# Fitting a nanobody to a DUF3293 domain

How do you grip a surface with few charged side chains to pair with? This site, on a DUF3293 domain-containing protein from Pseudomonadota, consists largely of glycine-bearing loops and nonpolar residues around helix ends, so much of its hydrogen-bonding capacity lies in the backbone. All structures and binding outcomes here come from computation, not experiment.

Target: MASAIDAETLRAYRETHYRVLGDMPMTLRIDQPSAALAALHRALGVGCSAFITAANPFSQRCDDAANARRQLALAQDINALGLHAIEAAGEHPDNGWPAEPSFLVPGLPLAEARALGQTYQQNAVVWSGADAVPRLVLLR

Starting nanobody: EVQLVESGGGVVQPGGSLRLSCVASRITISGSMMAWYRQTPGNQRDWLATISAGGSTLYADSVKGRFTVSRDNAKNTVYLQMNSLRPEDTALYYCRDFAYNYWGQGTLVTVSS

Backbone model:
Amino acid sequence: MASAIDAETLRAYRETHYRVLGDMPMTLRIDQPSAALAALHRALGVGCSAFITAANPFSQRCDDAANARRQLALAQDINALGLHAIEAAGEHPDNGWPAEPSFLVPGLPLAEARALGQTYQQNAVVWSGADAVPRLVLLR
Amino acid sequence: EVQLVESGGGVVQPGGSLRLSCVASRITISGSMMAWYRQTPGNQRDWLATISAGGSTLYADSVKGRFTVSRDNAKNTVYLQMNSLRPEDTALYYCRDFAYNYWGQGTLVTVSS
Repeated sequence: MASAIDAETLRAYRETHYRVLGDMPMTLRIDQPSAALAALHRALGVGCSAFITAANPFSQRCDDAANARRQLALAQDINALGLHAIEAAGEHPDNGWPAEPSFLVPGLPLAEARALGQTYQQNAVVWSGADAVPRLVLLR
Repeated sequence: EVQLVESGGGVVQPGGSLRLSCVASRITISGSMMAWYRQTPGNQRDWLATISAGGSTLYADSVKGRFTVSRDNAKNTVYLQMNSLRPEDTALYYCRDFAYNYWGQGTLVTVSS
């Protein structure tokens, strides 16, 4: 079955800089190995991570207050799984869209990342396994 | 084959204590973040406690102050000390490894008067 996500949106996701904030800042790119992410995985004792957001369901822009409420709910769901949500943002270099608030979630396996993305009506999540290569994972 | 094996479950009266163990084989868990969960029939697994590779701990509000997670890396084992047990703690208890993403098979805890 073909994806419900249009090609321009998919291209934007692949061009996006997935910026991780905090004590070990890094920028992740789809299909590009990240030594910094691999180091974070080793430091935390995890074998994977997810870059996810609850903001702008199905890439439909919401106001900042609505997105803040969605991000708070997502952070609470992540903490309820026993994981830590590291502040992050998705930023496209060229298209003028505002940076999208996001989280990096070390230790979140693919199936659970997909489930959270679906709960918050997202088109995709970004997931990295043992190779520390961020992969675009489509939910639709 | 890699296994996480929980033990120490059983039947206990309210207010009692149990210590659960999770022993890993075919992998070394000293560098892994580890966690405990529990599950009742028909429900999702509920997170209880996490212990980092370095020994830092975090607890769900429902068990904070009653449960303690610890590790003994020489024995390749993680523990859950459960005190002041209540009937609502009755569940199947699982450990989980985050470096290799394995789950144990579970150990049953029944708290009944």

Numbering runs sequentially along each chain, without an antibody scheme, and replacements are always in the binder.

Initially, the binder's Met33 (CDR1) and Ala99 (CDR3) form backbone hydrogen bonds with target Gly45, and Phe98 (CDR3) forms one with target Gly47. Framework Tyr37 and CDR2's Thr50 bond to the backbone of target Leu81 and Gly82, respectively. Binder Arg96 makes a salt bridge with target Glu112.

## Step 1: M33N, A99K

M33N with A99K is worth a look, because it severely impairs predicted binding. No reliable complex emerges. Asn33 removes the nonpolar side chain that rests on target Val46, while Lys99 puts a long, charged one beside target Gly45. Either could be responsible.

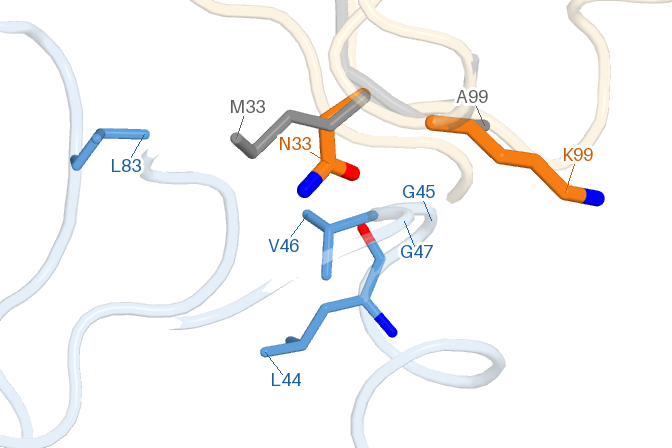
M33N and A99K overlaid on the earlier pose near target Gly45 and Val46, with old side chains gray, new ones orange and target residues blue. Only one of the repeated predictions is pictured each time, with dashes for its possible hydrogen bonds; some don't hold up in repeat predictions, and the text doesn't count them.

## Step 2: G31F, T50S, F98D, A99Q

I'd call G31F, T50S, F98D and A99Q together a heavy loser for predicted binding. The placement becomes uncertain. My suspect is Asp98, which substitutes a charge for the ring lying against target Leu83 and Gly107, but this step cannot isolate it.

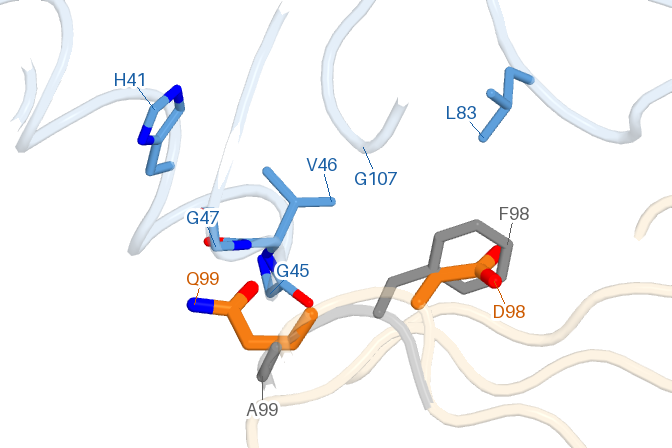
F98D and A99Q overlaid on the earlier pose near target Gly45, Leu83 and Gly107.

## Step 3: T50Q, F98L, A99I, N101I

For T50Q, F98L, A99I and N101I, the computed call is strongly unfavorable, with no dependable pose. Leu98 stays hydrophobic but lacks a flat face, and branched Ile99 may crowd the backbone pairing with target Gly45.

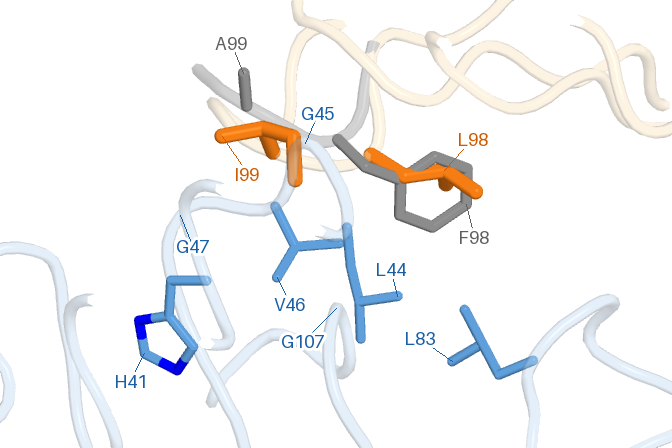
F98L and A99I overlaid on the earlier pose near target Gly45, Gly47 and Leu83.

## Step 4: G31N, A99K, Y100H, N101R

If you make G31N, A99K, Y100H and N101R, predicted binding goes down sharply and the pose is unresolved. Binder Gly31, Tyr100 and Asn101 have little or no target contact beforehand, which casts suspicion, without proof, on the recurring Lys99.

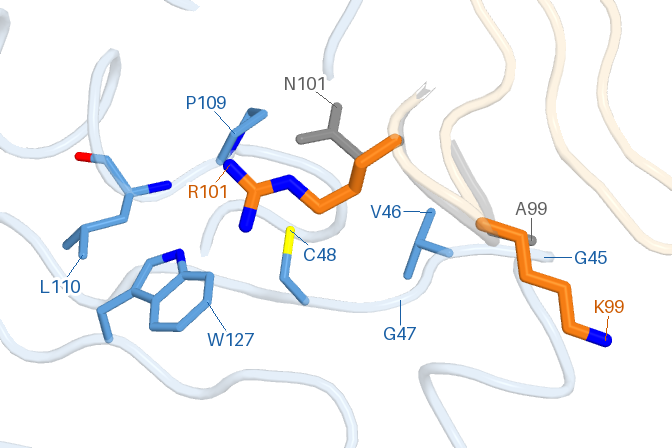
A99K and N101R overlaid on the earlier pose near target Gly45 and Pro109.

## Step 5: S32I, T50S

Against the best design so far, S32I with T50S likely wins on predicted binding, and both carry forward. The contacts don't explain why. In CDR1, Ile32 only grazes target Gly45, as serine does. Ser50 gives up threonine's hydrogen bond to target Gly82, and binder Trp47 loses its packing on target Ala80.

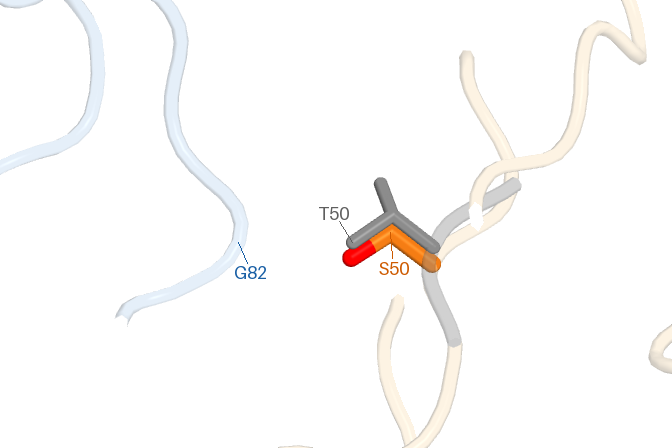
T50S beside target Gly82.

## Step 6: G31S, I32Y, A99M, N101E

The set G31S, I32Y, A99M and N101E deserves a look, because it badly impairs predicted binding. Yet Met99 packs against target Gly45 and Val46, which Ala99 by now only brushes, and Glu101 keeps asparagine's current contact with target Pro109. Positions 31 and 32 remain peripheral. The contacts leave this loss unexplained.

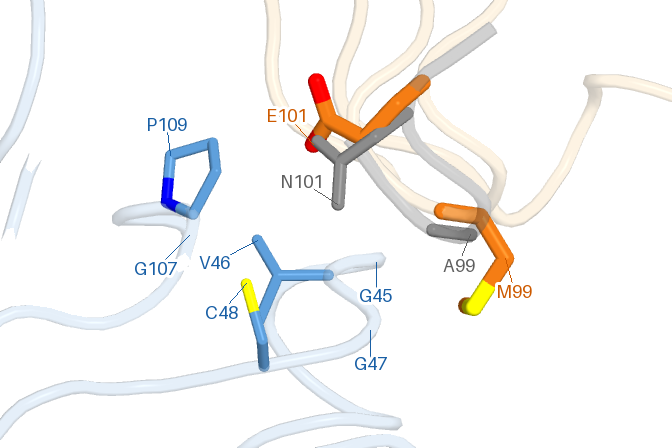
A99M and N101E near target Gly45, Val46 and Pro109.

## Step 7: G31K, I32R, L58P, A99N

I'd call G31K, I32R, L58P and A99N a major loser for modelled binding. No convincing complex forms. All the original residues touch the target only lightly, so the cause may be indirect: Pro58 could distort its CDR2 strand, or adjacent positive charges could unsettle CDR1.

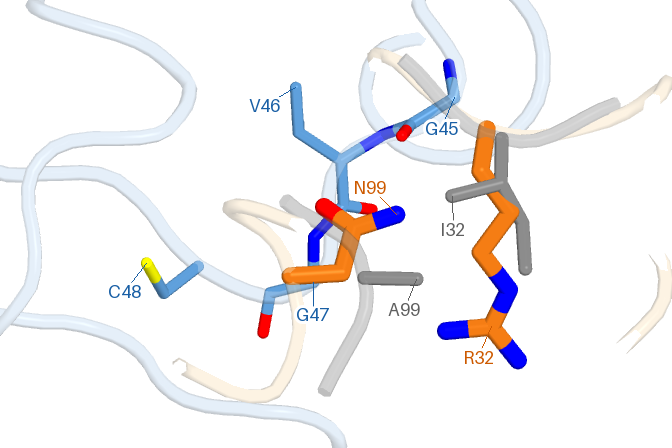
A99N and I32R overlaid on the earlier pose near target Gly45 and Val46.

## Step 8: T28S, I32G, A53P, F98Y

For T28S, I32G, A53P and F98Y, the computed call is favorable, and all four carry forward. In CDR2, Pro53 settles against target Leu44 and Gly45, where alanine merely skims Leu44. Its rigid, nonpolar ring plausibly suits this helix end.

Tyr98 preserves phenylalanine's backbone bond to target Gly47 and its current packing on Val46, Leu83 and Gly107. Binder Ser28 and Gly32 make little or no contact. Proline is the tempting explanation, but the credit belongs to the group.

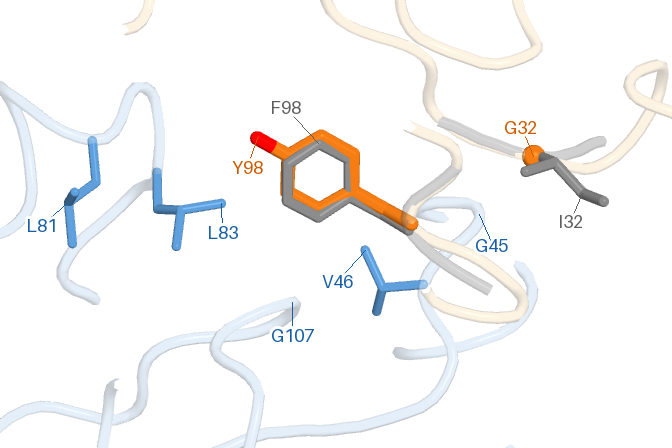
F98Y and I32G near target Gly45, Val46, Leu83 and Gly107.

## Step 9: P53S, G54S, Y98L, A99K

If you make P53S, G54S, Y98L and A99K, predicted binding plunges, leaving no trustworthy pose. Both the proline against target Leu44 and the aromatic ring against target Leu83 disappear, so several causes are possible.

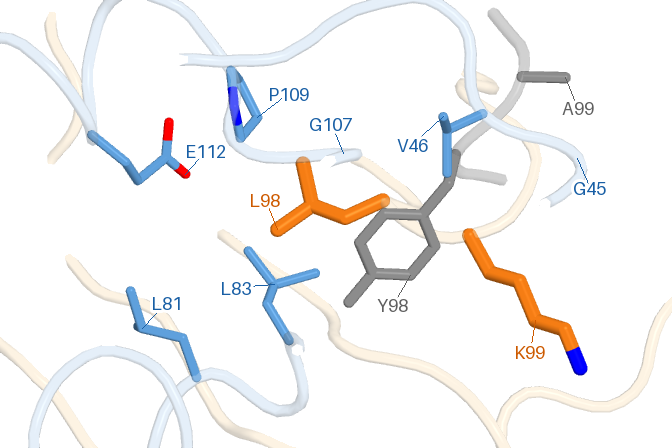
Y98L and A99K near target Gly45, Val46 and Leu83.

## Step 10: P53A, Y98G

Against the best design so far, P53A with Y98G likely loses heavily on predicted binding, and the docking is uncertain. Earlier designs tolerate Ala53, which points toward Gly98. Glycine offers no side chain to target Leu83 and may loosen CDR3.

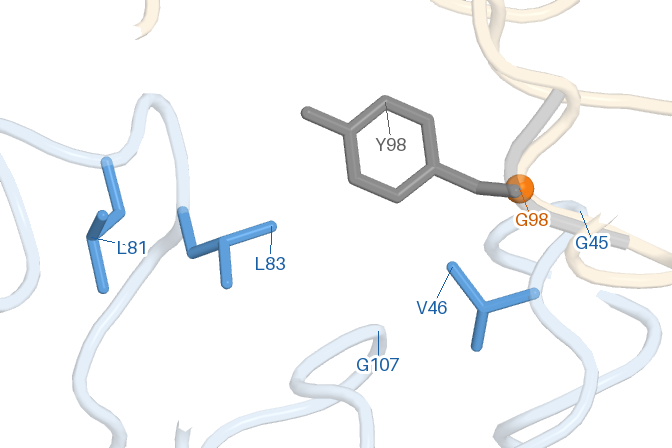
Y98G near target Val46, Leu83 and Gly107.

## Step 11: G32T, S50N, L58E, Y98D

The combination G32T, S50N, L58E and Y98D merits a look, because it greatly impairs predicted binding. The model finds no firm placement. The first three replacements alter marginal contacts, whereas Asp98 removes substantial packing, making it the likeliest contributor.

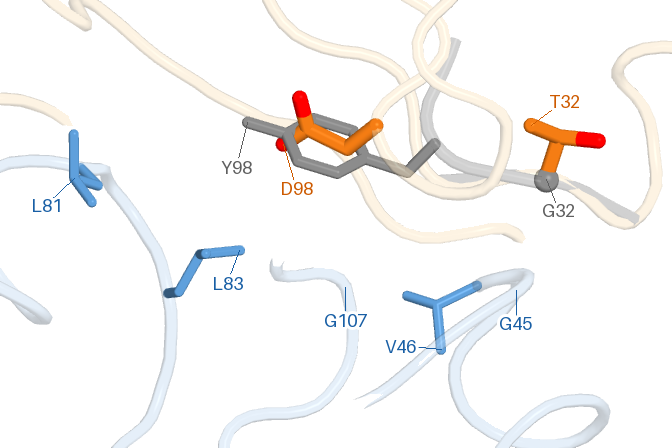
Y98D and G32T overlaid on the earlier pose near target Gly45, Val46 and Leu83.

## Step 12: Y98I

I'd call Y98I a big loser for predicted binding. This lone replacement is enough to leave the pose unreliable, so hydrophobicity at 98 is insufficient. Branched isoleucine probably cannot lie across target Val46, Leu83 and Gly107 as a ring does.

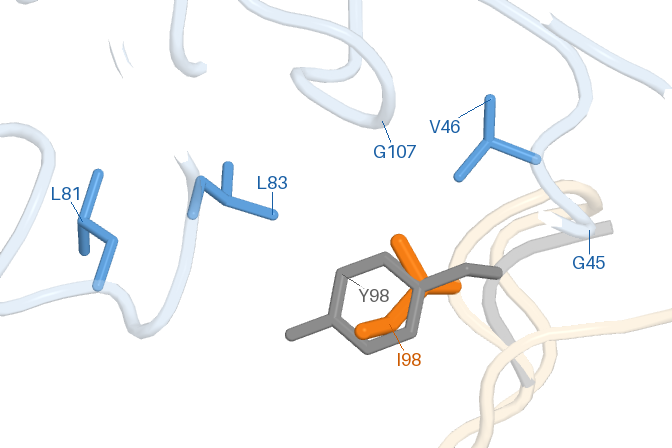
Y98I overlaid on the earlier pose near target Val46, Leu83 and Gly107.

## Step 13: G32N, S50N, Y98V, N101M

For G32N, S50N, Y98V and N101M, the computed call is very unfavorable, with no settled complex. Val98 resembles a shortened isoleucine and could account for this, although Met101 also changes the residue resting on target Pro109.

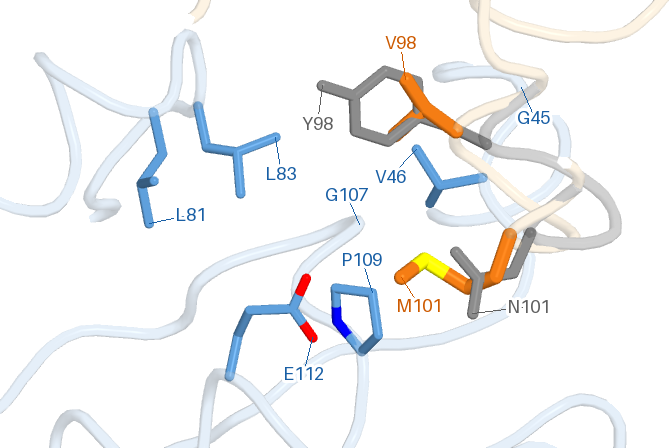
Y98V and N101M overlaid on the earlier pose near target Leu83, Gly107 and Pro109.

## Step 14: Y98M

If you make Y98M, predicted binding drops steeply and the pose again becomes doubtful. Methionine is flexible and unbranched, so branching cannot be the whole problem at 98. The missing flat ring is a better explanation.

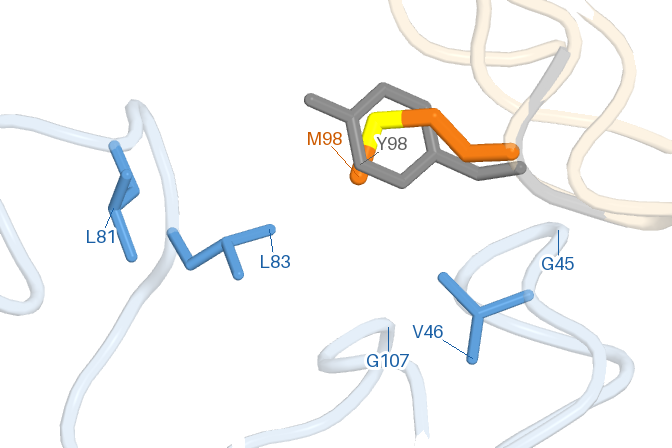
Y98M overlaid on the earlier pose near target Val46, Leu83 and Gly107.

## Step 15: L58N

Against the best design so far, L58N likely wins on predicted binding and is kept. Leucine grazes target Gly82 and His84, while asparagine grazes only Gly82. A polar residue may suit this CDR2 position at the rim, but no new contact accounts for the gain.

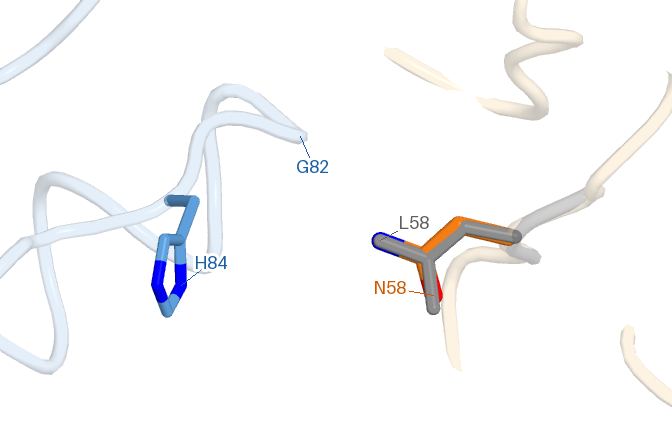
L58N beside target Gly82 and His84.

## Step 16: Y98D

Y98D alone is worth a look, because it drastically impairs predicted binding, leaving no credible pose. Short, charged aspartate presumably cannot replace tyrosine's packing on target Leu83 and Gly107, and would be costly to bury there. This supports the suspicion from steps 2 and 11.

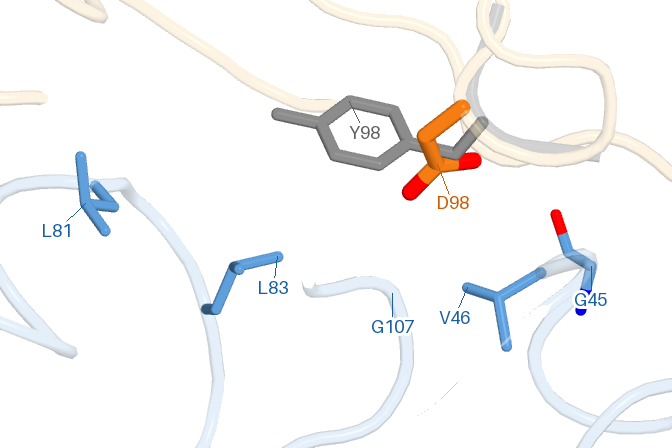
Y98D overlaid on the earlier pose near target Leu83 and Gly107.

## Step 17: S50L, Y98W

I'd call S50L with Y98W a severe loser for predicted binding. The complex cannot be placed reliably. Tryptophan is aromatic but may be too large against target Leu83 and Gly107. Alternatively, Leu50 may crowd target Gly82.

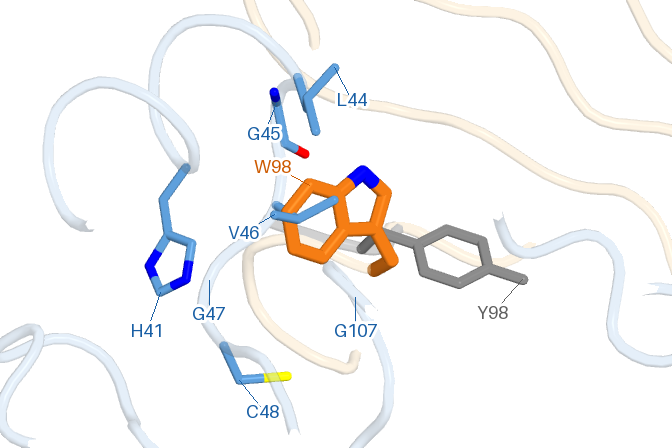
Y98W overlaid on the earlier pose near target Val46, Gly47 and Gly107.

## What this target wants

The best design overall comes from step 15 and carries T28S, S32G, T50S, A53P, L58N and F98Y. It is predicted to bind far better than the start, with a confidently modelled interface.

Final nanobody: EVQLVESGGGVVQPGGSLRLSCVASRISISGGMMAWYRQTPGNQRDWLASISPGGSTNYADSVKGRFTVSRDNAKNTVYLQMNSLRPEDTALYYCRDYAYNYWGQGTLVTVSS

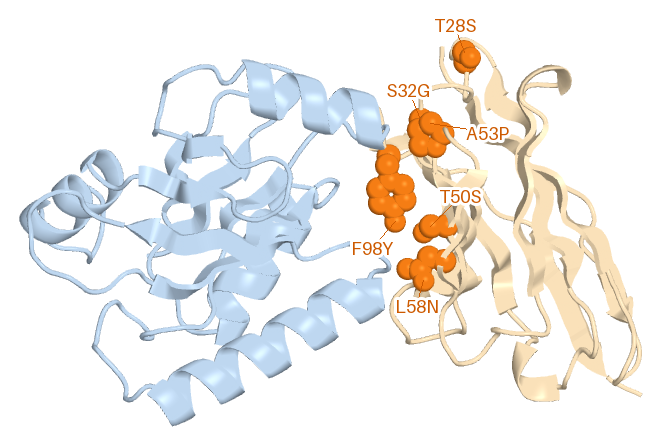
The final complex, with the target pale blue, the binder pale orange and side chains that differ from the start as orange spheres.

Above all, the predictions favor tyrosine or phenylalanine at binder position 98, with its ring against target Leu83 and Gly107 and its backbone bonded to target Gly47.

Around that anchor, the favored design uses nonpolar side chains: Met33 on target Val46, with a backbone bond to Gly45, Pro53 on target Leu44 and Gly45, and framework Trp47 on target Leu81 and Gly82. Binder Arg96 supplies a positive charge for target Glu112, and Asn101 rests on target Pro109. None of these is tested by a single replacement. Near target Gly82, the preferred design has small, polar Ser50 and Asn58.

The predictions argue against aliphatic or acidic residues at 98. More tentatively, they favor keeping Ala99 small, since every variant that enlarges it fares much worse, though always alongside other replacements.